The target is a bacterial DUF6922 domain-containing protein, or possibly one domain of it.

Target sequence: MSAKLPLDLKRYFWDVDFKDLDLRTDAYFILKRIIDRGNTPALKWALSQYSADQIKELVLNSRDLSRKTANFWTKLFALDPKQVPCLVKPYSRIPFGVSPN

Starting nanobody, numbered sequentially along the chain: QVQLQESGGGLVQAGGSLRLSCATSTHLSSNFPVAWFRQAPGKEREFVAVLFVGNGSTDYANSVKNRFTISRDNAKNTVYLQMNSLKPEDTAVYYCAAVSLDNLDLDRDDYLNWGQGTQVTVSS

Folding the sequences together gives this model.
Amino acid sequence: MSAKLPLDLKRYFWDVDFKDLDLRTDAYFILKRIIDRGNTPALKWALSQYSADQIKELVLNSRDLSRKTANFWTKLFALDPKQVPCLVKPYSRIPFGVSPN
Amino acid sequence: QVQLQESGGGLVQAGGSLRLSCATSTHLSSNFPVAWFRQAPGKEREFVAVLFVGNGSTDYANSVKNRFTISRDNAKNTVYLQMNSLKPEDTAVYYCAAVSLDNLDLDRDDYLNWGQGTQVTVSS
Repeated sequence: MSAKLPLDLKRYFWDVDFKDLDLRTDAYFILKRIIDRGNTPALKWALSQYSADQIKELVLNSRDLSRKTANFWTKLFALDPKQVPCLVKPYSRIPFGVSPN
Repeated sequence: QVQLQESGGGLVQAGGSLRLSCATSTHLSSNFPVAWFRQAPGKEREFVAVLFVGNGSTDYANSVKNRFTISRDNAKNTVYLQMNSLKPEDTAVYYCAAVSLDNLDLDRDDYLNWGQGTQVTVSS
């Protein structure tokens, strides 16, 4: 028995078949997309469907959230930013051979 | 922008209980998180608890787990923090904060709307 997303969320899931998304088995994919890209109604929906623990787990483990989204939830949960992958500066951001100036 | 008013602070002996209230200017039915933070003198503000009003999901700082309970009364637009087995280390100004989802802008770092705070003092 599958639970389905409201149709007004379809616009956030352009890269998959929207009809195949399941609220339980695809929870982290759905949650990640909505907290990162959703408008206010979409975010309200996500916060009614998913728990604080699921959001916290997502933030602590995902490498695919925008820095702004990761920062917001990190501040809300008072997480250590060094434990949040999307807030950790990549080791080598400067391409090989590029002067820092 | 949501307005927040804390109340219920006071002086209590160690081992005692206290219930804080956070009255909000908006209906709690709007599915936004409400959180409690605290700040002891000379220390940074620290997270205490959060409630996702829409589904009732909660989370707590480890230092208060099993002693503090966050809850709500939707009819009164109020979030509560029940504090049991209080310790002197719980002495702080307690603040409630809410995300205003109607004005949420993820490009900003100031998403939380804060109350004025209520003092809790736990004596030995």

All structures and binding outcomes here are computational predictions, and none has been measured experimentally.

## Variant 1

What happens with S30→D + N31→F in the binder's CDR1, together with N55→D in CDR2?

Result: The variant comes out behind in the prediction and is dropped. Originally, N31 rests against target K44, which S30 only grazes, while N55 hydrogen-bonds to the backbone of target L47 and Y50. The new complex cannot be modelled reliably, so contacts offer no explanation.

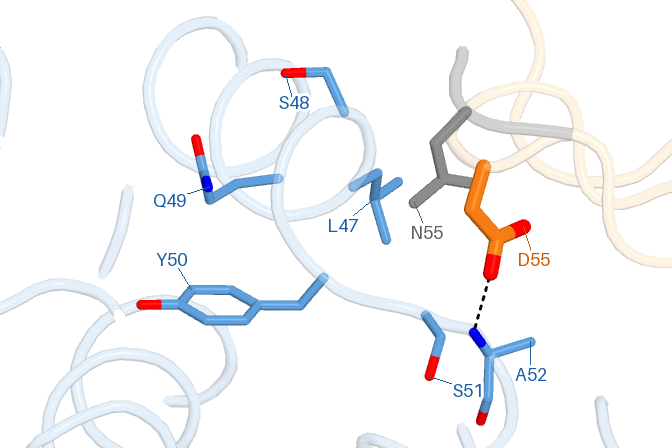
N55→D near target L47, S48 and Y50, with the old side chain gray, the new one orange and target residues blue. Each close-up shows one of several predicted models, with close polar atoms joined by dashes; only those that persist from model to model count as bonds in the text.

## Variant 2

How does N31→D + P33→I in CDR1 compare with the starting design?

Result: It comes out ahead in the prediction, and both changes are kept. D31 stays against target K44, now offering a complementary charge. Where P33 touched target L47 and L76, I33 touches W73 and L76, and binder L104 and L106 gain contact with target F72. Better hydrophobic packing is a plausible reason, though neither change is tested alone.

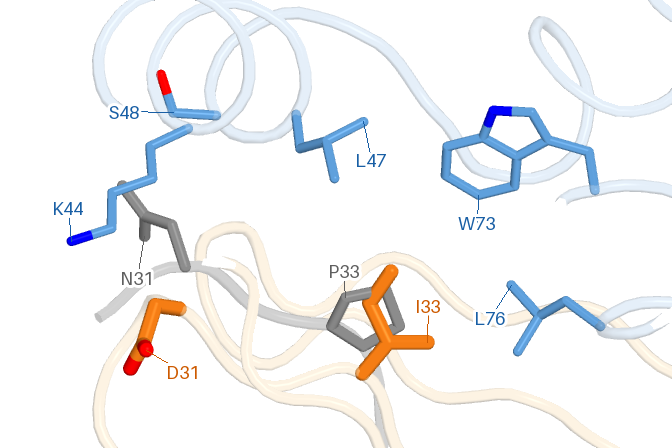
P33→I and N31→D with target K44, L47, W73 and L76.

## Variant 3

What does N55→H + D59→R do in CDR2?

Result: The prediction puts it behind the best design so far. H55 keeps the hydrogen bond to target L47 but loses the one to Y50. D59 formed a salt bridge with target K56 while lying near the like-charged D53. R59 touches target A52 and F77 but puts a positive charge beside K56, probably a poor exchange.

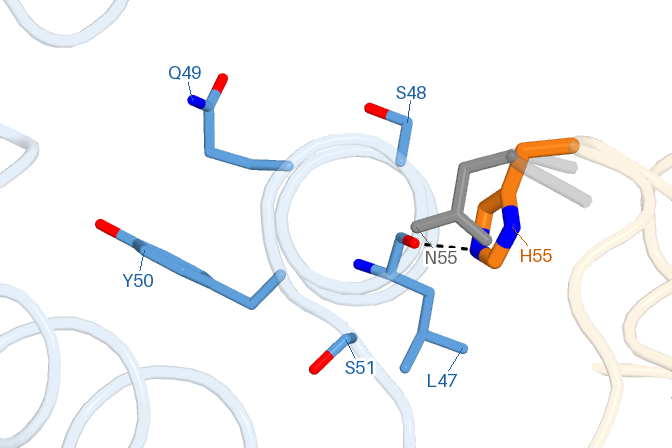
N55→H beside target L47, S48 and Y50.

## Variant 4

How does the binder fare with N103→D + L106→M in CDR3?

Result: It comes out about level in the prediction, and neither change is kept. Position 103 has no lasting contact with either side chain. M106 retains leucine's contact with target F72 and adds K68, but binder F37 loses target L76 and A78, so gains and losses may cancel.

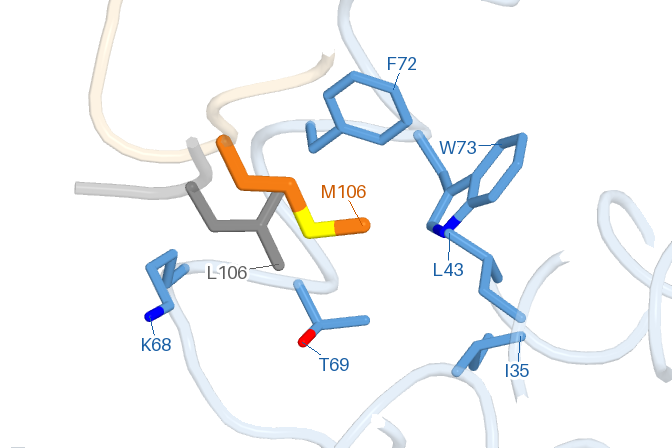
L106→M near target K68 and F72.

## Variant 5

What follows from N55→L + D59→W in CDR2?

Result: This pair falls far behind in the prediction. L55 touches target L47 and S48 but cannot make asparagine's side-chain hydrogen bonds. W59 lies against target K56 and F77, without the salt bridge. Binder I33, F52 and S57 each lose a contact, suggesting that the added bulk disturbs the surrounding fit.

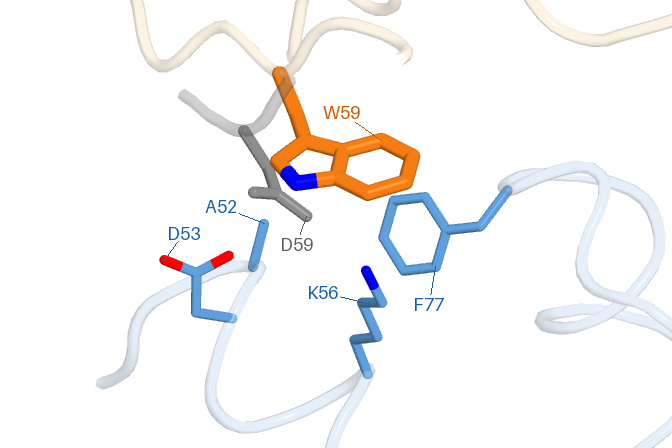
D59→W with target D53, K56 and F77.

## Variant 6

What is the effect of L101→A + Y111→F in CDR3?

Result: In the prediction, it comes out behind. L101 spans target L43, K44 and L47, whereas the shorter alanine no longer reaches L47. F111 still touches target F72 and K75, but lacks tyrosine's hydroxyl and loses the hydrogen bond to N71. Either loss could contribute.

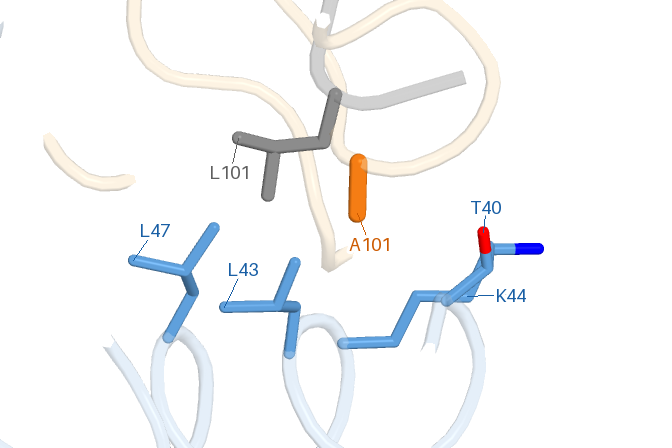
L101→A beside target L43, K44 and L47.

## Variant 7

Where does S30→D + I33→L in CDR1 place the design?

Result: It lands behind the best design so far in the prediction. Position 30 has no stable contact before or after, and L33 touches target W73 and L76 just as isoleucine did. Binder F52 trades target W73 for L47, but the contacts do not clearly explain the decline.

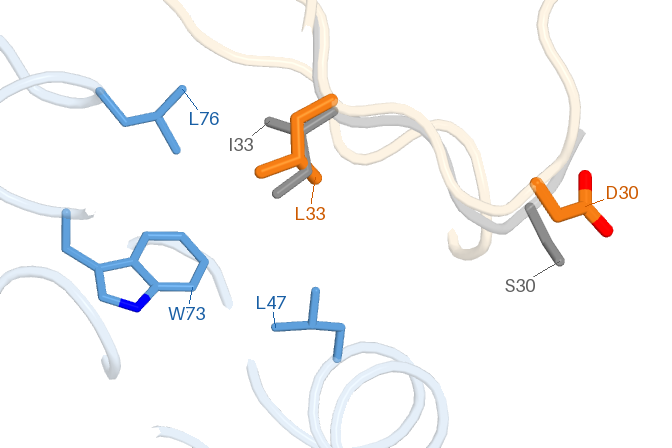
I33→L and S30→D, with target L47, W73 and L76.

## Variant 8

What does the prediction make of G54→I + D59→S in CDR2?

Result: The pair comes out ahead and is carried forward. Glycine made no persistent contact, whereas I54 lies against target K44, L47 and S48. S59 gives up the salt bridge but touches target A52 and hydrogen-bonds to both D53 and K56. A small, neutral hydroxyl plausibly suits these oppositely charged neighbours, since it repels neither. Binder D31 also gains a salt bridge to target K44.

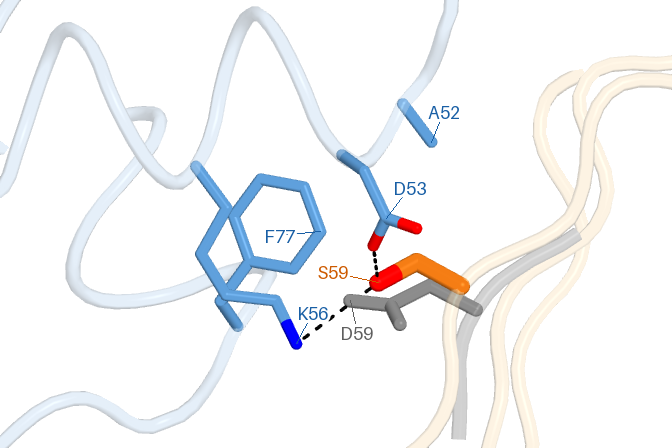
D59→S beside target A52, D53 and K56.

## Variant 9

How does F52→A in CDR2 + D107→E in CDR3 fare?

Result: It comes out far behind in the prediction. Binder F52 sits among target L47, A52, I55 and W73, and alanine holds none of these contacts. E107 preserves aspartate's salt bridge to target K68. Removing the ring from its hydrophobic site is therefore the likelier cause, although the changes are not separated.

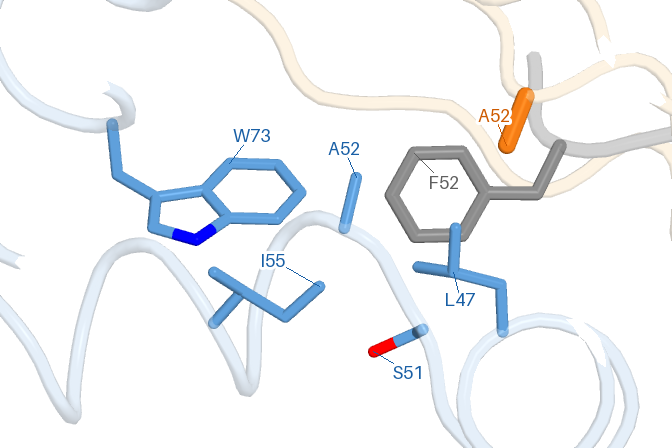
F52→A among target L47, A52, I55 and W73.

## Variant 10

What happens with I33→P + S59→D + N103→D, one change in each CDR?

Result: The prediction places this variant far behind. P33 keeps target L76 but loses W73. D59 replaces serine's hydrogen bonds with a salt bridge to target K56, at the price of lying near the negative D53. Position 103 still has no regular partner, so the two reversions probably account for the drop.

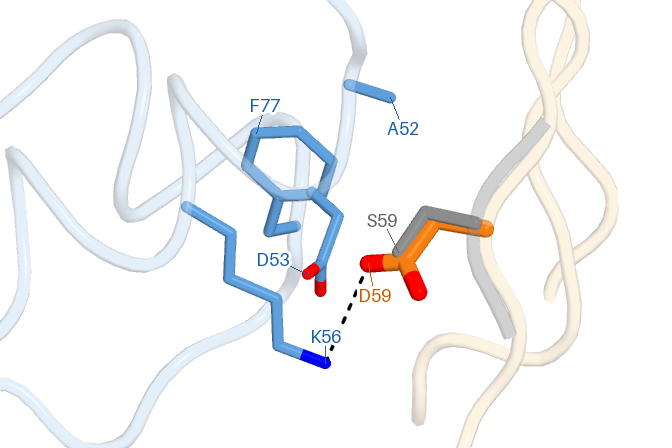
S59→D near target A52, D53 and K56.

## Variant 11

How does D102→N + L106→F in CDR3 compare?

Result: The variant is roughly even with the best design so far in the prediction and is not kept. N102 turns a salt bridge with target K44 into a hydrogen bond. F106 adds target T69 to leucine's contacts with K68 and F72. The effects may offset each other, or both may be small.

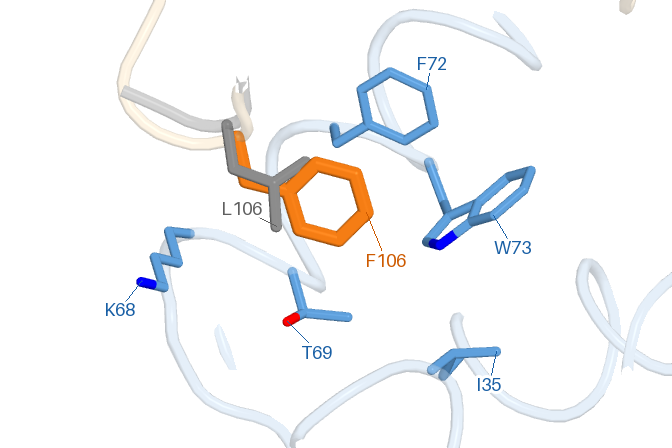
L106→F with target K68, T69 and F72.

## Variant 12

What comes of L106→F + Y111→M in CDR3?

Result: This combination comes out ahead in the prediction, and both changes stay. F106 again covers target K68, T69 and F72. Y111 touched target F72 and K75 and, in the best design so far, hydrogen-bonded to the backbone of F72 and L76; M111 keeps only the packing against F72. Flexible methionine may fit more easily, but the contacts alone do not explain the gain.

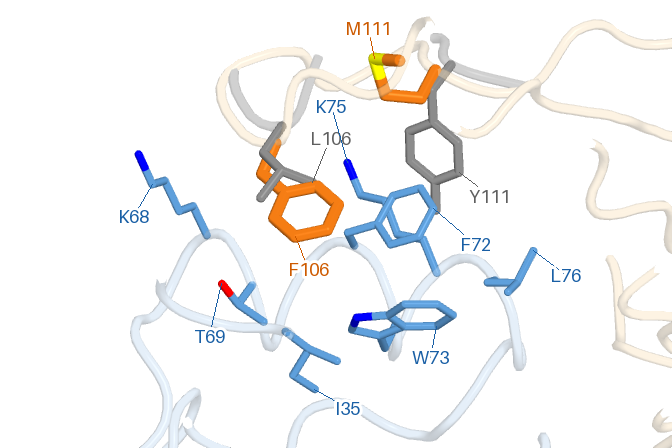
L106→F and Y111→M around target K68, T69, F72 and K75.

## Variant 13

What is the outcome of N55→A in CDR2 with S100→D + D102→N in CDR3?

Result: The prediction moves it ahead, and all three changes are adopted. A55 still touches target S48 but gives up the hydrogen bonds to the L47 and Y50 backbone. Position 100 has no consistent contact either way, and N102 hydrogen-bonds to target K44 in place of the salt bridge. The reason for the gain is unclear, but those former bonds appear dispensable here.

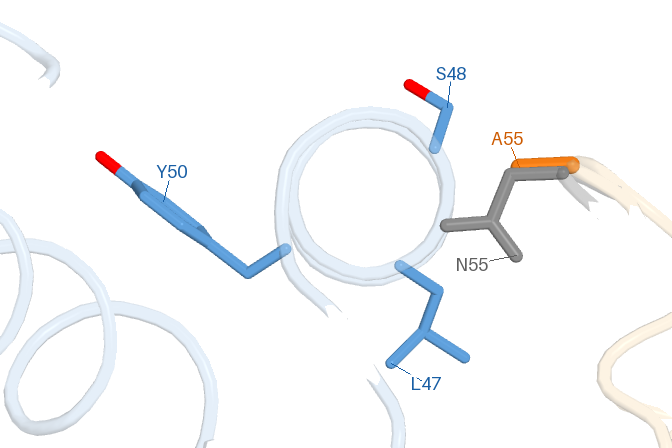
N55→A beside target L47, S48 and Y50.

## Variant 14

What does I54→G + S59→D in CDR2, with F106→L in CDR3, do?

Result: It comes out behind in the prediction. G54 loses the packing against target K44, L47 and S48, D59 brings a negative charge back beside target D53, and L106 no longer reaches target T69. Binder D109 also loses its salt bridge to target K75. Any of these could contribute.

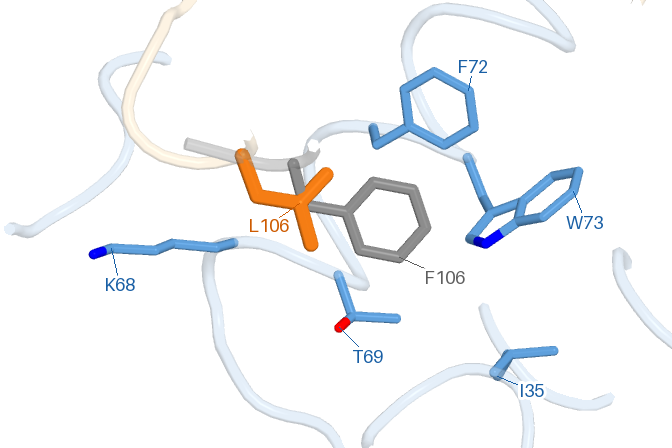
F106→L near target K68, T69 and F72.

## Variant 15

How does the design respond to D31→Y in CDR1 + S57→L in CDR2?

Result: It drops far behind in the prediction. Y31 touches target T40 and K44 but cannot form aspartate's salt bridge. L57 contacts target S51 instead of hydrogen-bonding to the backbone of A52. Binder I33, F52 and S59 also lose contacts, suggesting that these larger side chains both remove polar anchors and shift the fit.

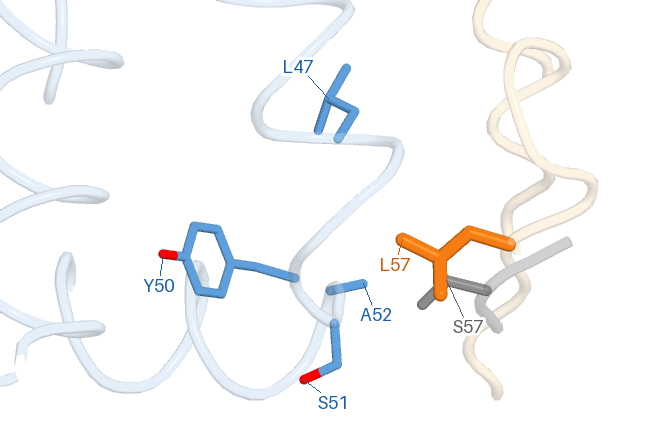
S57→L beside target S51 and A52.

## Variant 16

What about A55→I in CDR2 + D107→Y in CDR3?

Result: The pair finishes behind in the prediction. Isoleucine touches target S48, as alanine did. Y107 gives up the salt bridge to target K68 and lies against I35, K68, T69, F72 and W73, hydrogen-bonding to W73 and the I35 backbone. Meanwhile, binder F106 loses target K68 and T69, and binder L104 trades F72 for L43. Tyrosine's new contacts may come at its neighbours' expense.

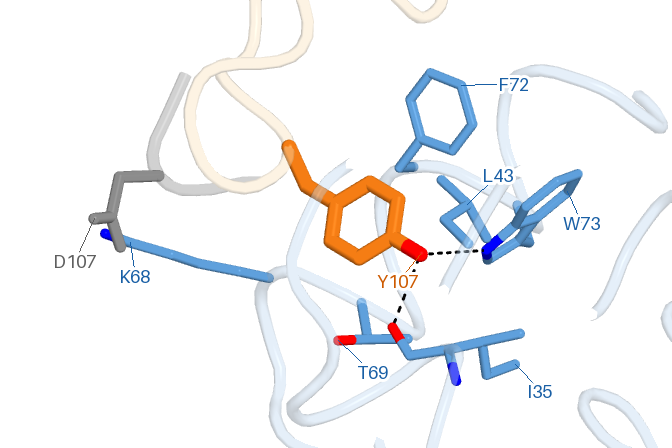
D107→Y with target I35, K68, F72 and W73, the old binder overlaid on the new pose.

## Variant 17

What happens with I54→G + S59→D in CDR2 when F106 stays in place?

Result: The variant comes out far behind in the prediction. Position 54 again loses its packing, and D59 pairs with target K56 while facing the like-charged D53. Binder I33, F52 and S57 lose contacts too, despite new hydrogen bonds to target T40 and K44. This supports I54 and S59 as a pair. The drop exceeds that of variant 14, so that result cannot establish a benefit from F106.

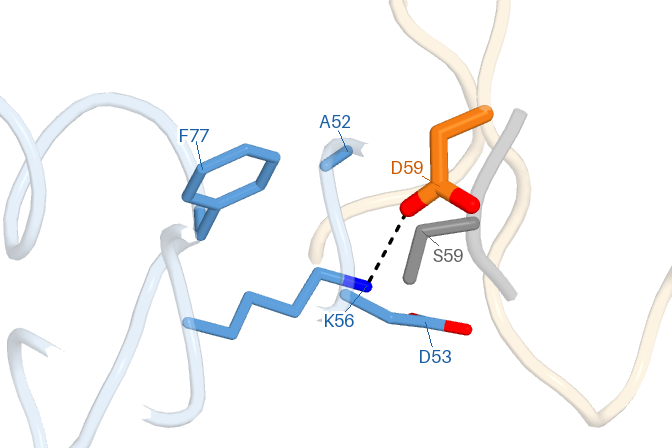
S59→D with target A52, D53 and K56.

## The overall best

Variant 13 is the best design, with a confidently modelled interface, and comes out far ahead of the start in the prediction. It carries N31→D + P33→I + G54→I + N55→A + D59→S + S100→D + D102→N + L106→F + Y111→M.

Final sequence: QVQLQESGGGLVQAGGSLRLSCATSTHLSSDFIVAWFRQAPGKEREFVAVLFVIAGSTSYANSVKNRFTISRDNAKNTVYLQMNSLKPEDTAVYYCAAVDLNNLDFDRDDMLNWGQGTQVTVSS

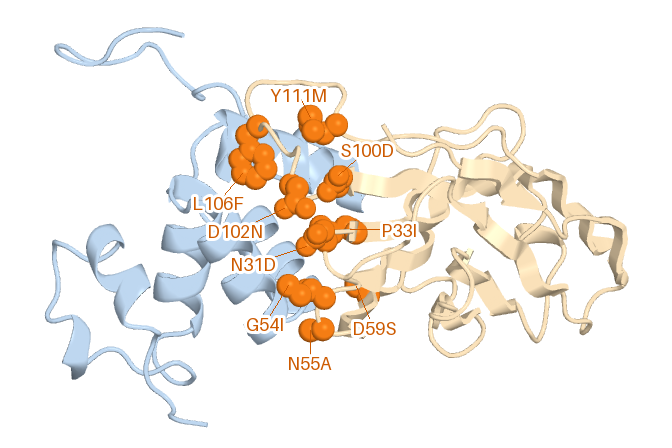
The final complex, with the target pale blue, the binder pale orange and side chains that differ from the start shown as orange spheres.

## What this target wants

The predictions favor hydrophobic coverage of the target's helical face. Binder F52 supplies an aromatic ring among target L47, A52, I55 and W73, with I33 against W73 and L76, and I54 and L101 against K44 and L47. Binder V99, L104, F106 and M111 gather around target F72, while framework F37 and F47 cover target L76 to A78.

Around this packing, the favored design pairs binder D31, D107 and D109 with target K44, K68 and K75, respectively. It uses small hydroxyl side chains at binder 57, for the target A52 backbone, and at 59, between target D53 and K56. Alanine suffices at binder 55, and neutral asparagine at 102.

The predictions disfavor variants that shrink binder 52, 54 or 101, put proline or leucine at 33, add bulk at 31, 55, 57 or 107, or place a charged or large residue at 59. Because every variant combines changes, these preferences for individual positions remain inferences.